# Editing a minibinder against the TnsD C-terminal domain

One lysine on the target gathers a small polar network around itself, offering its side chain to a serine and a glutamate of the binder and its backbone to an arginine. The target is a Pseudoalteromonas protein containing the C-terminal domain of the Tn7 transposition protein TnsD, and the binder is a 71-residue design with two helices. Every structure and outcome described here is computed, and none is measured.

Target sequence: MYFNQSYTQQRTKRLDKVDWHERDLIYVKQFIKLRNAIELNLQAPRLTKNWYFLQSNISLSQIKHLKKLPLCKLFLNKFCETIEEYQCRRIAVACIFCDQHHQNYRHWHIQRLARLSKDRIRPLTAELLGCVVSNVSSG

Starting binder: MRIIRFLKQLLDVFKKMLEKSLRSKDPNPRRIKILKKAPRFILKLILKYLYREYSFYIEAEKLIGKRRKDE

Folding the sequences together gives this model.
């Protein structure tokens, strides 16, 4: 335990140099794995940029480095859910849940299962909901 | 890919509902019109998600190739 401390300290800056290409590959592989693994049930959250970082145990401070991470940036541009896409997914999941459990497709029931608020429903989502809800049988 | 599976299941649900409505003793024309529209809408969403899968991997291969070329 006699090693020269100045000898060790002088190496720190060079050892801290970030290989952004390798980091980009590591992170995007984690994002792909997360996207493939997530169970899209009624409790599943919106798949946002923050979600991918937090679930990968990557500090949100790394978001400022996205221009150095082009594969991650591309992934997030393609696969982060817009609010509209999230709402459509939740309607689809709610309908399949109702079909599997032999439950009715009433407007308020689908909205409640999908946790959609009336004032936040986007236009494409409203169109999908209209298609689904009007299929409710009076039987 | 799980969203595509759910959308395919939803497509099958609507096809079954349409078949039931067409064979009903008291068909509802408004419901039948909507049931014909819904599968087309769901198929459009499926194709949108499939295209985004392919486009990601194509563009990612280009980025990896560009990175090797710049080295």

That lysine is target K78, and it sits beside a hydrophobic patch of I32, L74, F75 and F79. Binder helix 2 covers this patch, while helix 1 lies along target A92 to D99. Each mutant is compared with the baseline, the best design so far. Edited residues always belong to the binder, and the residues they touch belong to the target.

## 1. I34->Q

I34, in helix 2, rests against target C131. Predicted binding improves after I34->Q, and this mutant becomes the baseline.

Q34 only grazes S134, while binder R2 gains a hydrogen bond to target N36 but approaches the like-charged R35. A polar side chain may suit this edge of the site, though the contacts do not clearly explain the gain.

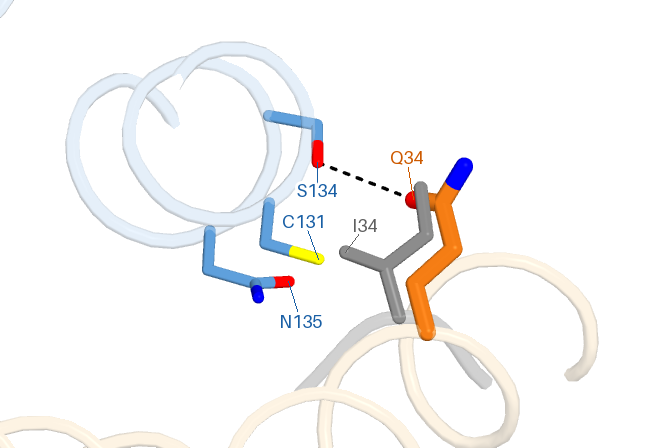
I34->Q near C131, S134 and N135, with the old side chain gray, the new one orange and target residues blue. Dashes in these pictures mark polar contacts in a single prediction; the description keeps to bonds found in a majority of the models.

## 2. L7->W, R31->L, R52->Q, R67->Y

L7, in helix 1, brushes A92. In helix 2, R31 hydrogen-bonds to the backbone of S134 and N135, R52 forms a salt bridge with E85, and R67 engages H21 and D24. Predicted recognition of the target is about equal to the baseline's, so the edits are dropped.

W7 covers C88, R89 and A92, L31 and Q52 trade polar bonds for packing, and Y67 hydrogen-bonds to D24 while reaching L25 and P70. Added packing may offset the lost salt bridges.

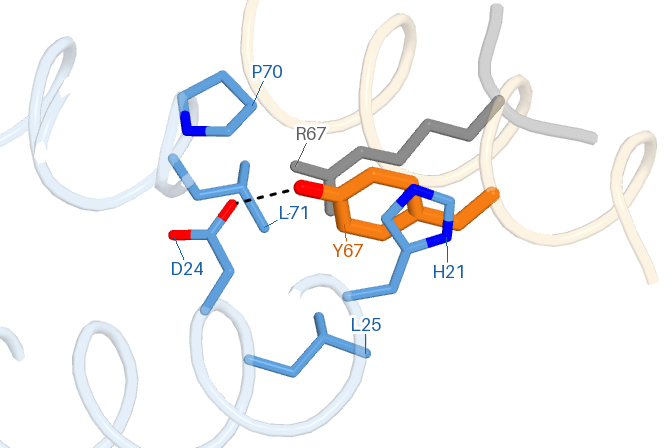
R67->Y with target H21, D24, L25 and P70.

## 3. F6->L, M17->K, E59->Q, R67->G

In helix 1, F6 lies against L40, V93 and I96, and M17 against Y105 and N135. In helix 2, E59 pairs with K78 and R67 with D24. The mutant keeps roughly the baseline's predicted strength and is not adopted.

L6 still covers V93 and I96, and K17 retains Y105. Q59 and G67 give up their salt bridges, which suggests that neither is essential.

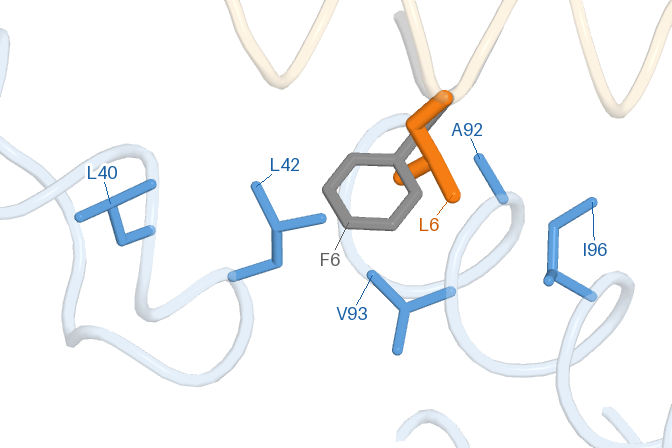
F6->L among target L40, L42, A92, V93 and I96.

## 4. M1->Y, F56->W, E59->I

The terminal M1 makes a backbone hydrogen bond with I38, F56 occupies the hydrophobic patch, and E59 touches L74 and K78. Together these edits sharply diminish predicted binding, and the baseline stays.

No reliable bound arrangement emerges. Tryptophan may fit the patch poorly, but its effect cannot be separated from the others.

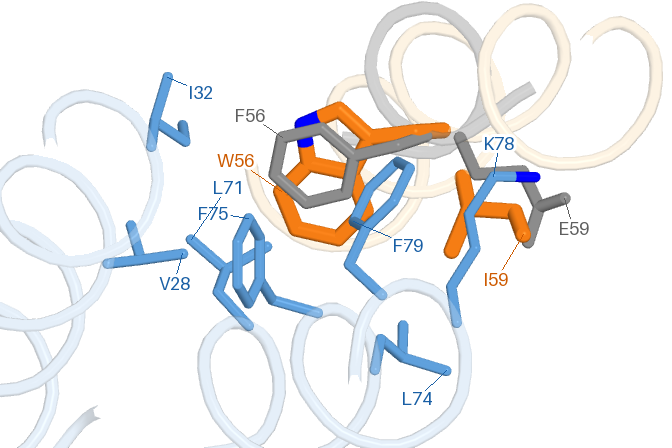
F56->W and E59->I near target I32, L74, F75, K78 and F79.

## 5. L35->F, Y49->A, R52->Q, F56->Y

All lie in helix 2, where L35 touches N135, Y49 and R52 meet E85, and F56 sits on the patch. Against the baseline, this mutant is predicted to be far worse and is set aside.

Y56 loses I32, A49 leaves the target, and F35 and Q52 make only glancing contact. R52->Q was tolerated in mutant 2, so suspicion falls more on the other edits, including a hydroxyl brought to a nonpolar surface.

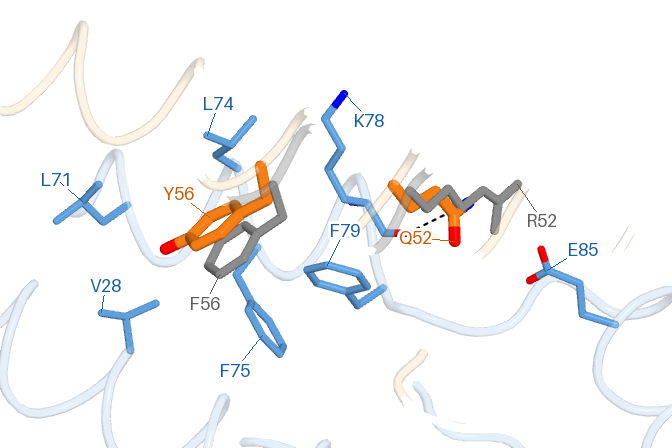
F56->Y and R52->Q near target L74, F75, K78, F79 and E85.

## 6. R30->A

R30, in helix 2, has no lasting contact with the target. The mutant is expected to keep the baseline's affinity and is not carried forward.

A30 is equally uninvolved, which probably explains the indifference.

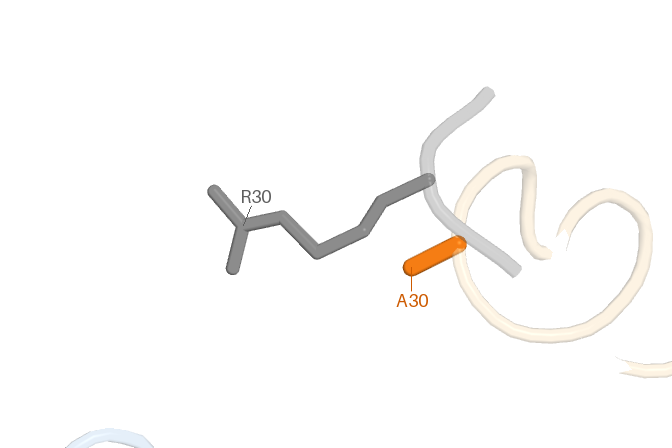
R30->A, with no target residue near enough to draw.

## 7. R2->L

R2, early in helix 1, hydrogen-bonds to N36 but sits close to the positive R35. Predicted binding remains comparable after R2->L, leaving the baseline unchanged.

L2 settles against target E39, L47 and R89. New packing and relief from repulsion may balance the lost hydrogen bond.

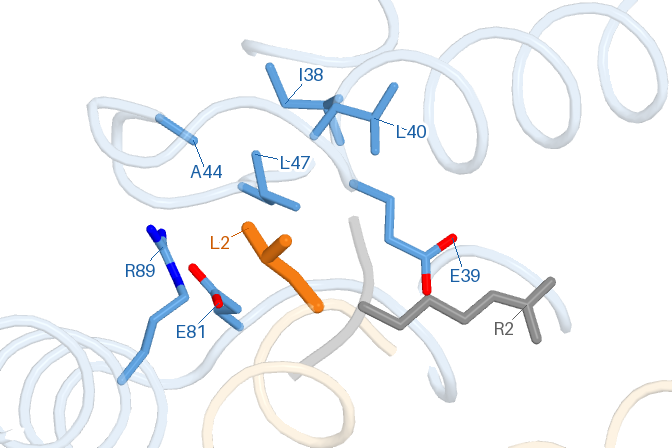
R2->L with target E39, L47 and R89.

## 8. L7->K, E53->D, F56->I

L7 brushes A92, E53 in helix 2 pairs with R35 and touches F79, and F56 covers the patch. Modelled recognition is much poorer than the baseline's, and the edits are discarded.

The binder shifts on the target: K7 makes no steady contact, the shorter D53 pairs with K78 instead of R35, and I56 misses I32. Weaker anchoring around the patch is a plausible cause.

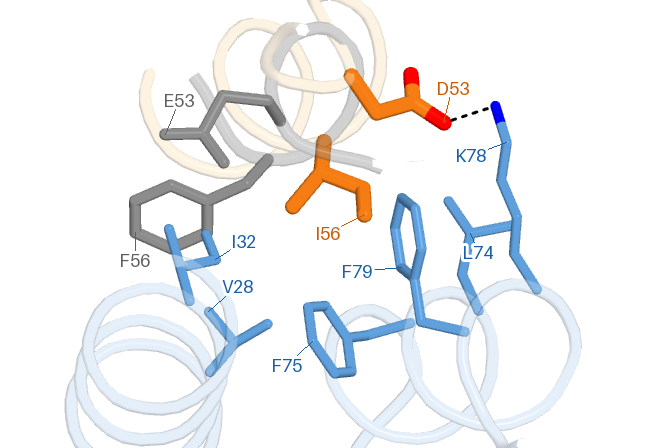
F56->I and E53->D near target I32, F75, K78 and F79, with the old binder overlaid on the new pose.

## 9. K20->V, L35->P, I64->H

K20, in helix 1, is clear of the target, while L35 and I64 in helix 2 touch N135 and L71 respectively. The interaction loses much of its predicted strength, so the baseline stands.

The binder can no longer be placed with confidence. Proline lacks the backbone NH that a helix uses for hydrogen bonding, making P35 a likely but unproven culprit.

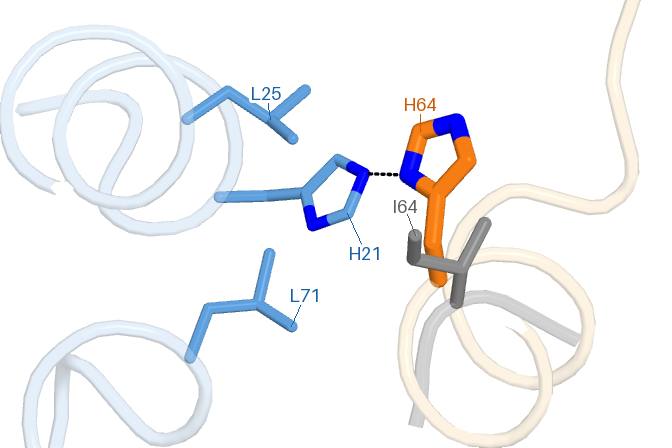
I64->H near target H21, L25 and L71.

## 10. F14->E, R31->E, I42->R, Y57->L

F14, in helix 1, lies against C131 and V132. In helix 2, R31 bonds to the backbone of S134 and N135, I42 grazes L128, and Y57 grazes I32. This set greatly reduces predicted binding and is dropped.

There is no dependable complex to inspect. Charges replacing the nonpolar F14 and I42 may be costly to bury, and E31 cannot donate hydrogen bonds as arginine does.

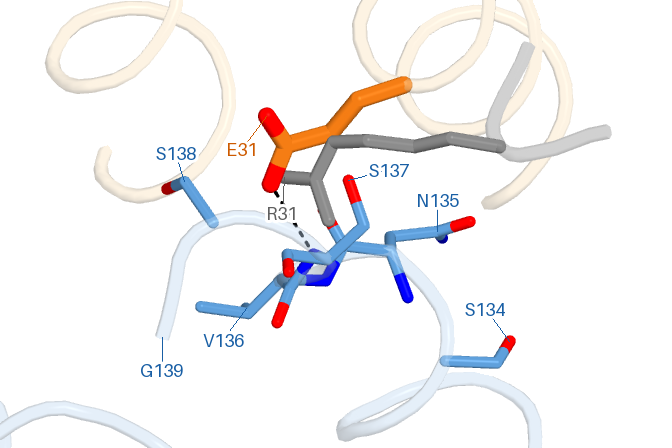
R31->E beside target S134 and N135.

## 11. R67->V

R67, late in helix 2, hydrogen-bonds to H21 and pairs with D24. The prediction rates this mutant about equivalent to the baseline, which stays.

V67 merely rests against H21. Tyrosine and glycine were also tolerated here, so these peripheral polar bonds seem to add little.

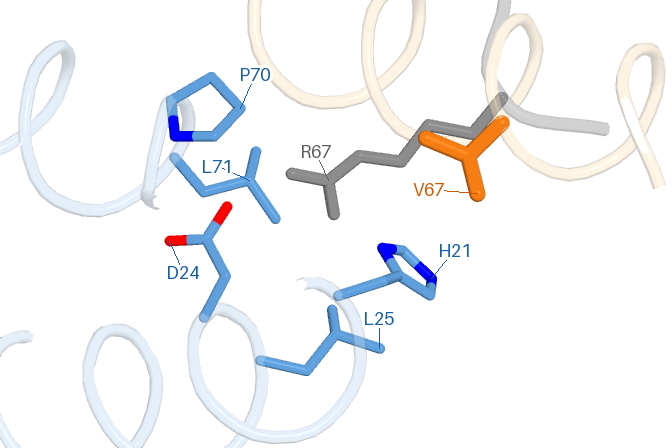
R67->V with target H21 and D24.

## 12. L35->K, F41->H, I42->T

In helix 2, L35 touches N135, F41 covers L124 and L128, and I42 skims L128. The mutant is expected to lose much of its affinity and is not kept.

Its placement on the target is uncertain. Every edit makes a hydrophobic position more polar, which could weaken the interface or the packing between the binder's helices.

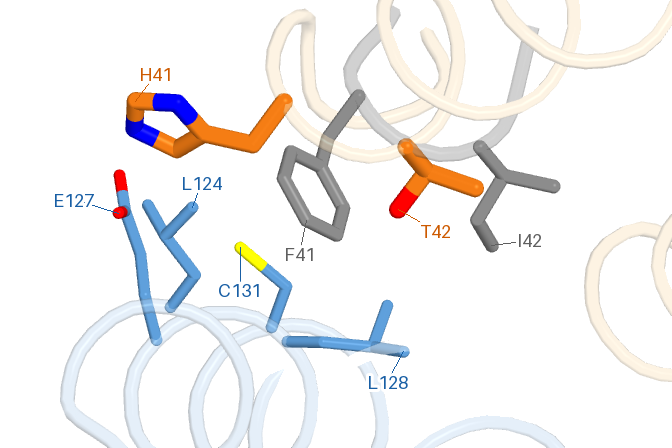
F41->H and I42->T near target L124, E127, L128 and C131.

## 13. K20->R, E53->Y, L63->Q, E71->S

K20 and the terminal E71 are free of the target. E53 pairs with R35, and L63, in helix 2, lies on P70 and L71. Predicted binding deteriorates sharply, and the baseline is retained.

Y53 keeps F79 but loses the salt bridge, and the polar Q63 loses P70. Either could be responsible, whereas R20 and S71 remain out of contact.

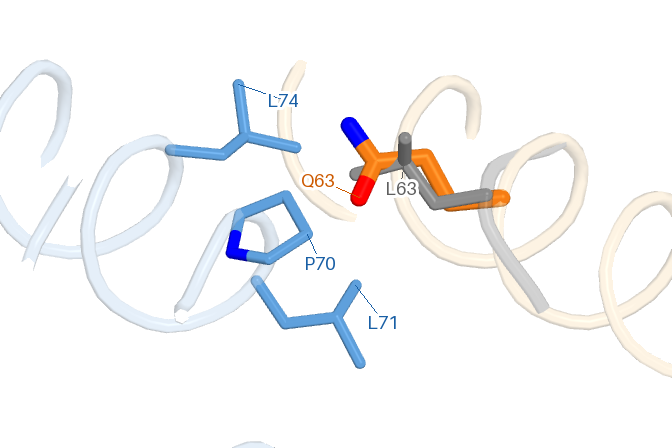
L63->Q with target P70, L71 and L74.

## 14. M17->K, F41->I, I64->N

M17 touches Y105 and N135, F41 covers L124 and L128, and I64 rests on L71. Predicted recognition improves over the baseline, and all three edits are carried forward.

I41 keeps L128 and exchanges L124 for E127 and C131. K17 retains Y105, N64 makes only light contacts, and binder Q34 gains a hydrogen bond to the backbone of target G130. A compact hydrophobic residue at 41 may let the helix seat better, though no edit is isolated.

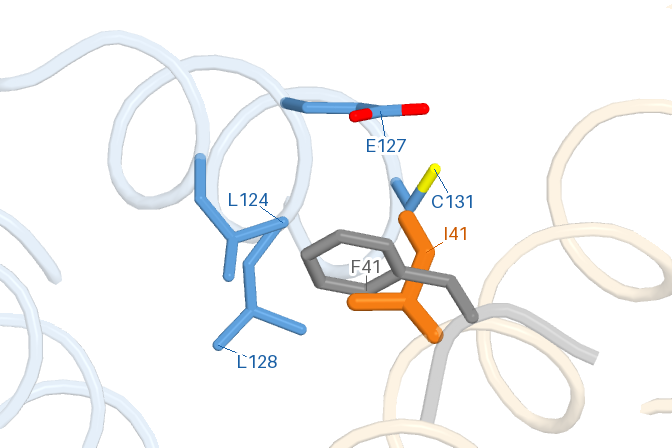
F41->I with target L124, E127, L128 and C131.

## 15. I3->M, L7->F, F14->Y, K16->R

All lie in helix 1. I3 touches L40 and R89, L7 brushes A92, F14 lies against C95, Y105 and V132, and K16 has no steady partner. The interaction gains predicted strength, making this mutant the baseline.

Y14 preserves the ring's packing and adds a hydrogen bond to the V132 backbone, while R16 forms a salt bridge with D99. F7 sits more fully on A92, and M3 meets I38 and R89. Adding polar bonds while maintaining packing probably helps, but the credit belongs to the set.

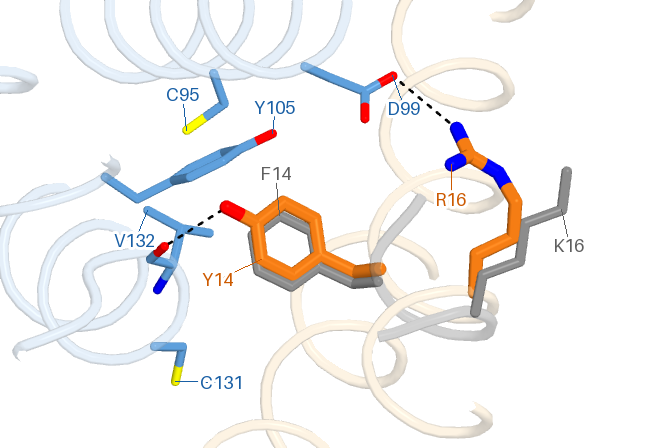
F14->Y and K16->R with target C95, D99, Y105 and V132.

## 16. K69->I

K69, at the end of helix 2, makes no persistent target contact. Predicted binding is essentially unaffected by K69->I, so it is not adopted.

I69 reaches L71, but binder R67 loses its packing against target H21. Rearranging this edge appears to bring no net benefit.

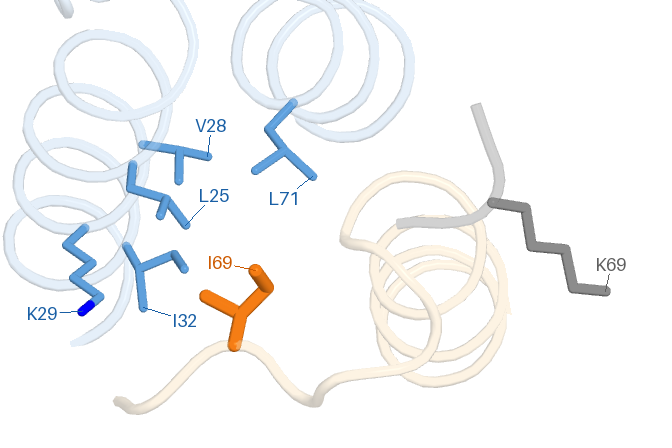
K69->I near target L25, V28 and L71, with the old binder overlaid on the new pose.

## 17. R5->P, Q9->K, F56->V

In helix 1, R5 grazes E39 and Q9 touches I96, while F56 spans the patch from helix 2. The computed result is far worse than the baseline, and the edits are dropped.

K9 retains I96, but P5 loses contact and may distort its helix. V56 touches K78 and F79, abandoning I32, L74 and F75, probably because it is too small to span them.

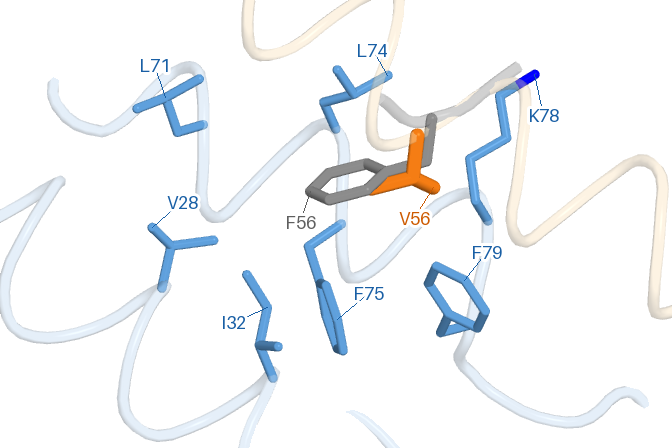
F56->V near target I32, L74, F75, K78 and F79.

## 18. F6->L, L47->I, A60->G

F6 now covers L42, A92, V93 and I96. In helix 2, L47 is clear of the target and A60 skims L71 and L74. The mutant is expected to keep about the same affinity, and the baseline stays.

L6 exchanges I96 for R89, while I47 and G60 leave their contacts unchanged. As in mutant 3, leucine seems an adequate hydrophobic substitute at 6.

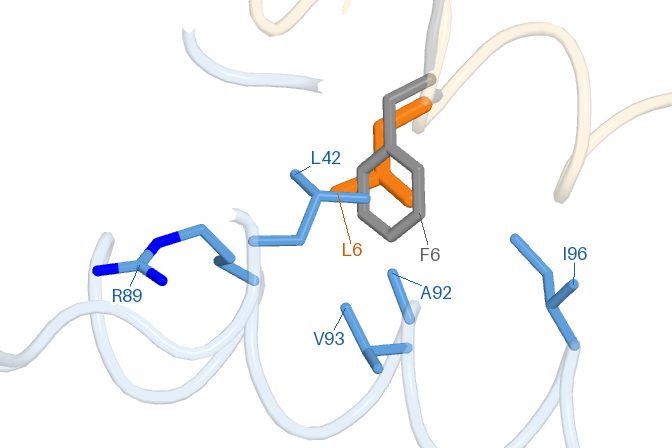
F6->L with target L42, R89, A92, V93 and I96.

## The resulting design

Mutant 15 is the overall best, carrying I3->M, L7->F, F14->Y, K16->R, M17->K, I34->Q, F41->I and I64->N. It is predicted to bind far better than the starting design, with a confidently modelled interface.

Final binder: MRMIRFFKQLLDVYKRKLEKSLRSKDPNPRRIKQLKKAPRIILKLILKYLYREYSFYIEAEKLNGKRRKDE

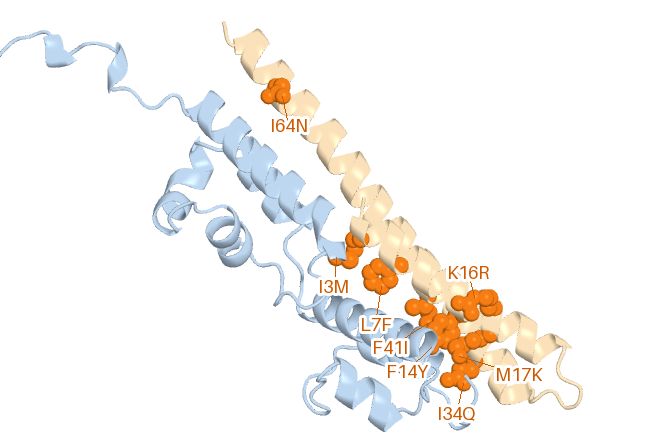
The final complex, with the target pale blue, the binder pale orange and the changed side chains as orange spheres.

## What this target wants

The predictions favor phenylalanine at binder 56, spanning target I32, L74, F75 and F79. Every mutant replacing it fares far worse, although each includes other edits. Nearby, they favor keeping binder E53 paired with target R35 and binder L63 against target P70 and L71.

On helix 1, they favor hydrophobic side chains at binder 6, 7 and 10 along target A92 to I96. The best design also has tyrosine at 14 bonding to the target's V132 backbone and arginine at 16 reaching target D99. On helix 2, they favor glutamine at 34, the only gain traced to a single edit, and isoleucine at 41 against target L128 and C131.

Binder positions 2, 30, 67 and 69 appear permissive, and the salt bridges from 52 and 59 seem dispensable. On the evidence of combined edits, the predictions argue against prolines in the helices, charges at 7 or 14, polar residues at 41 or 42, and replacing binder L35.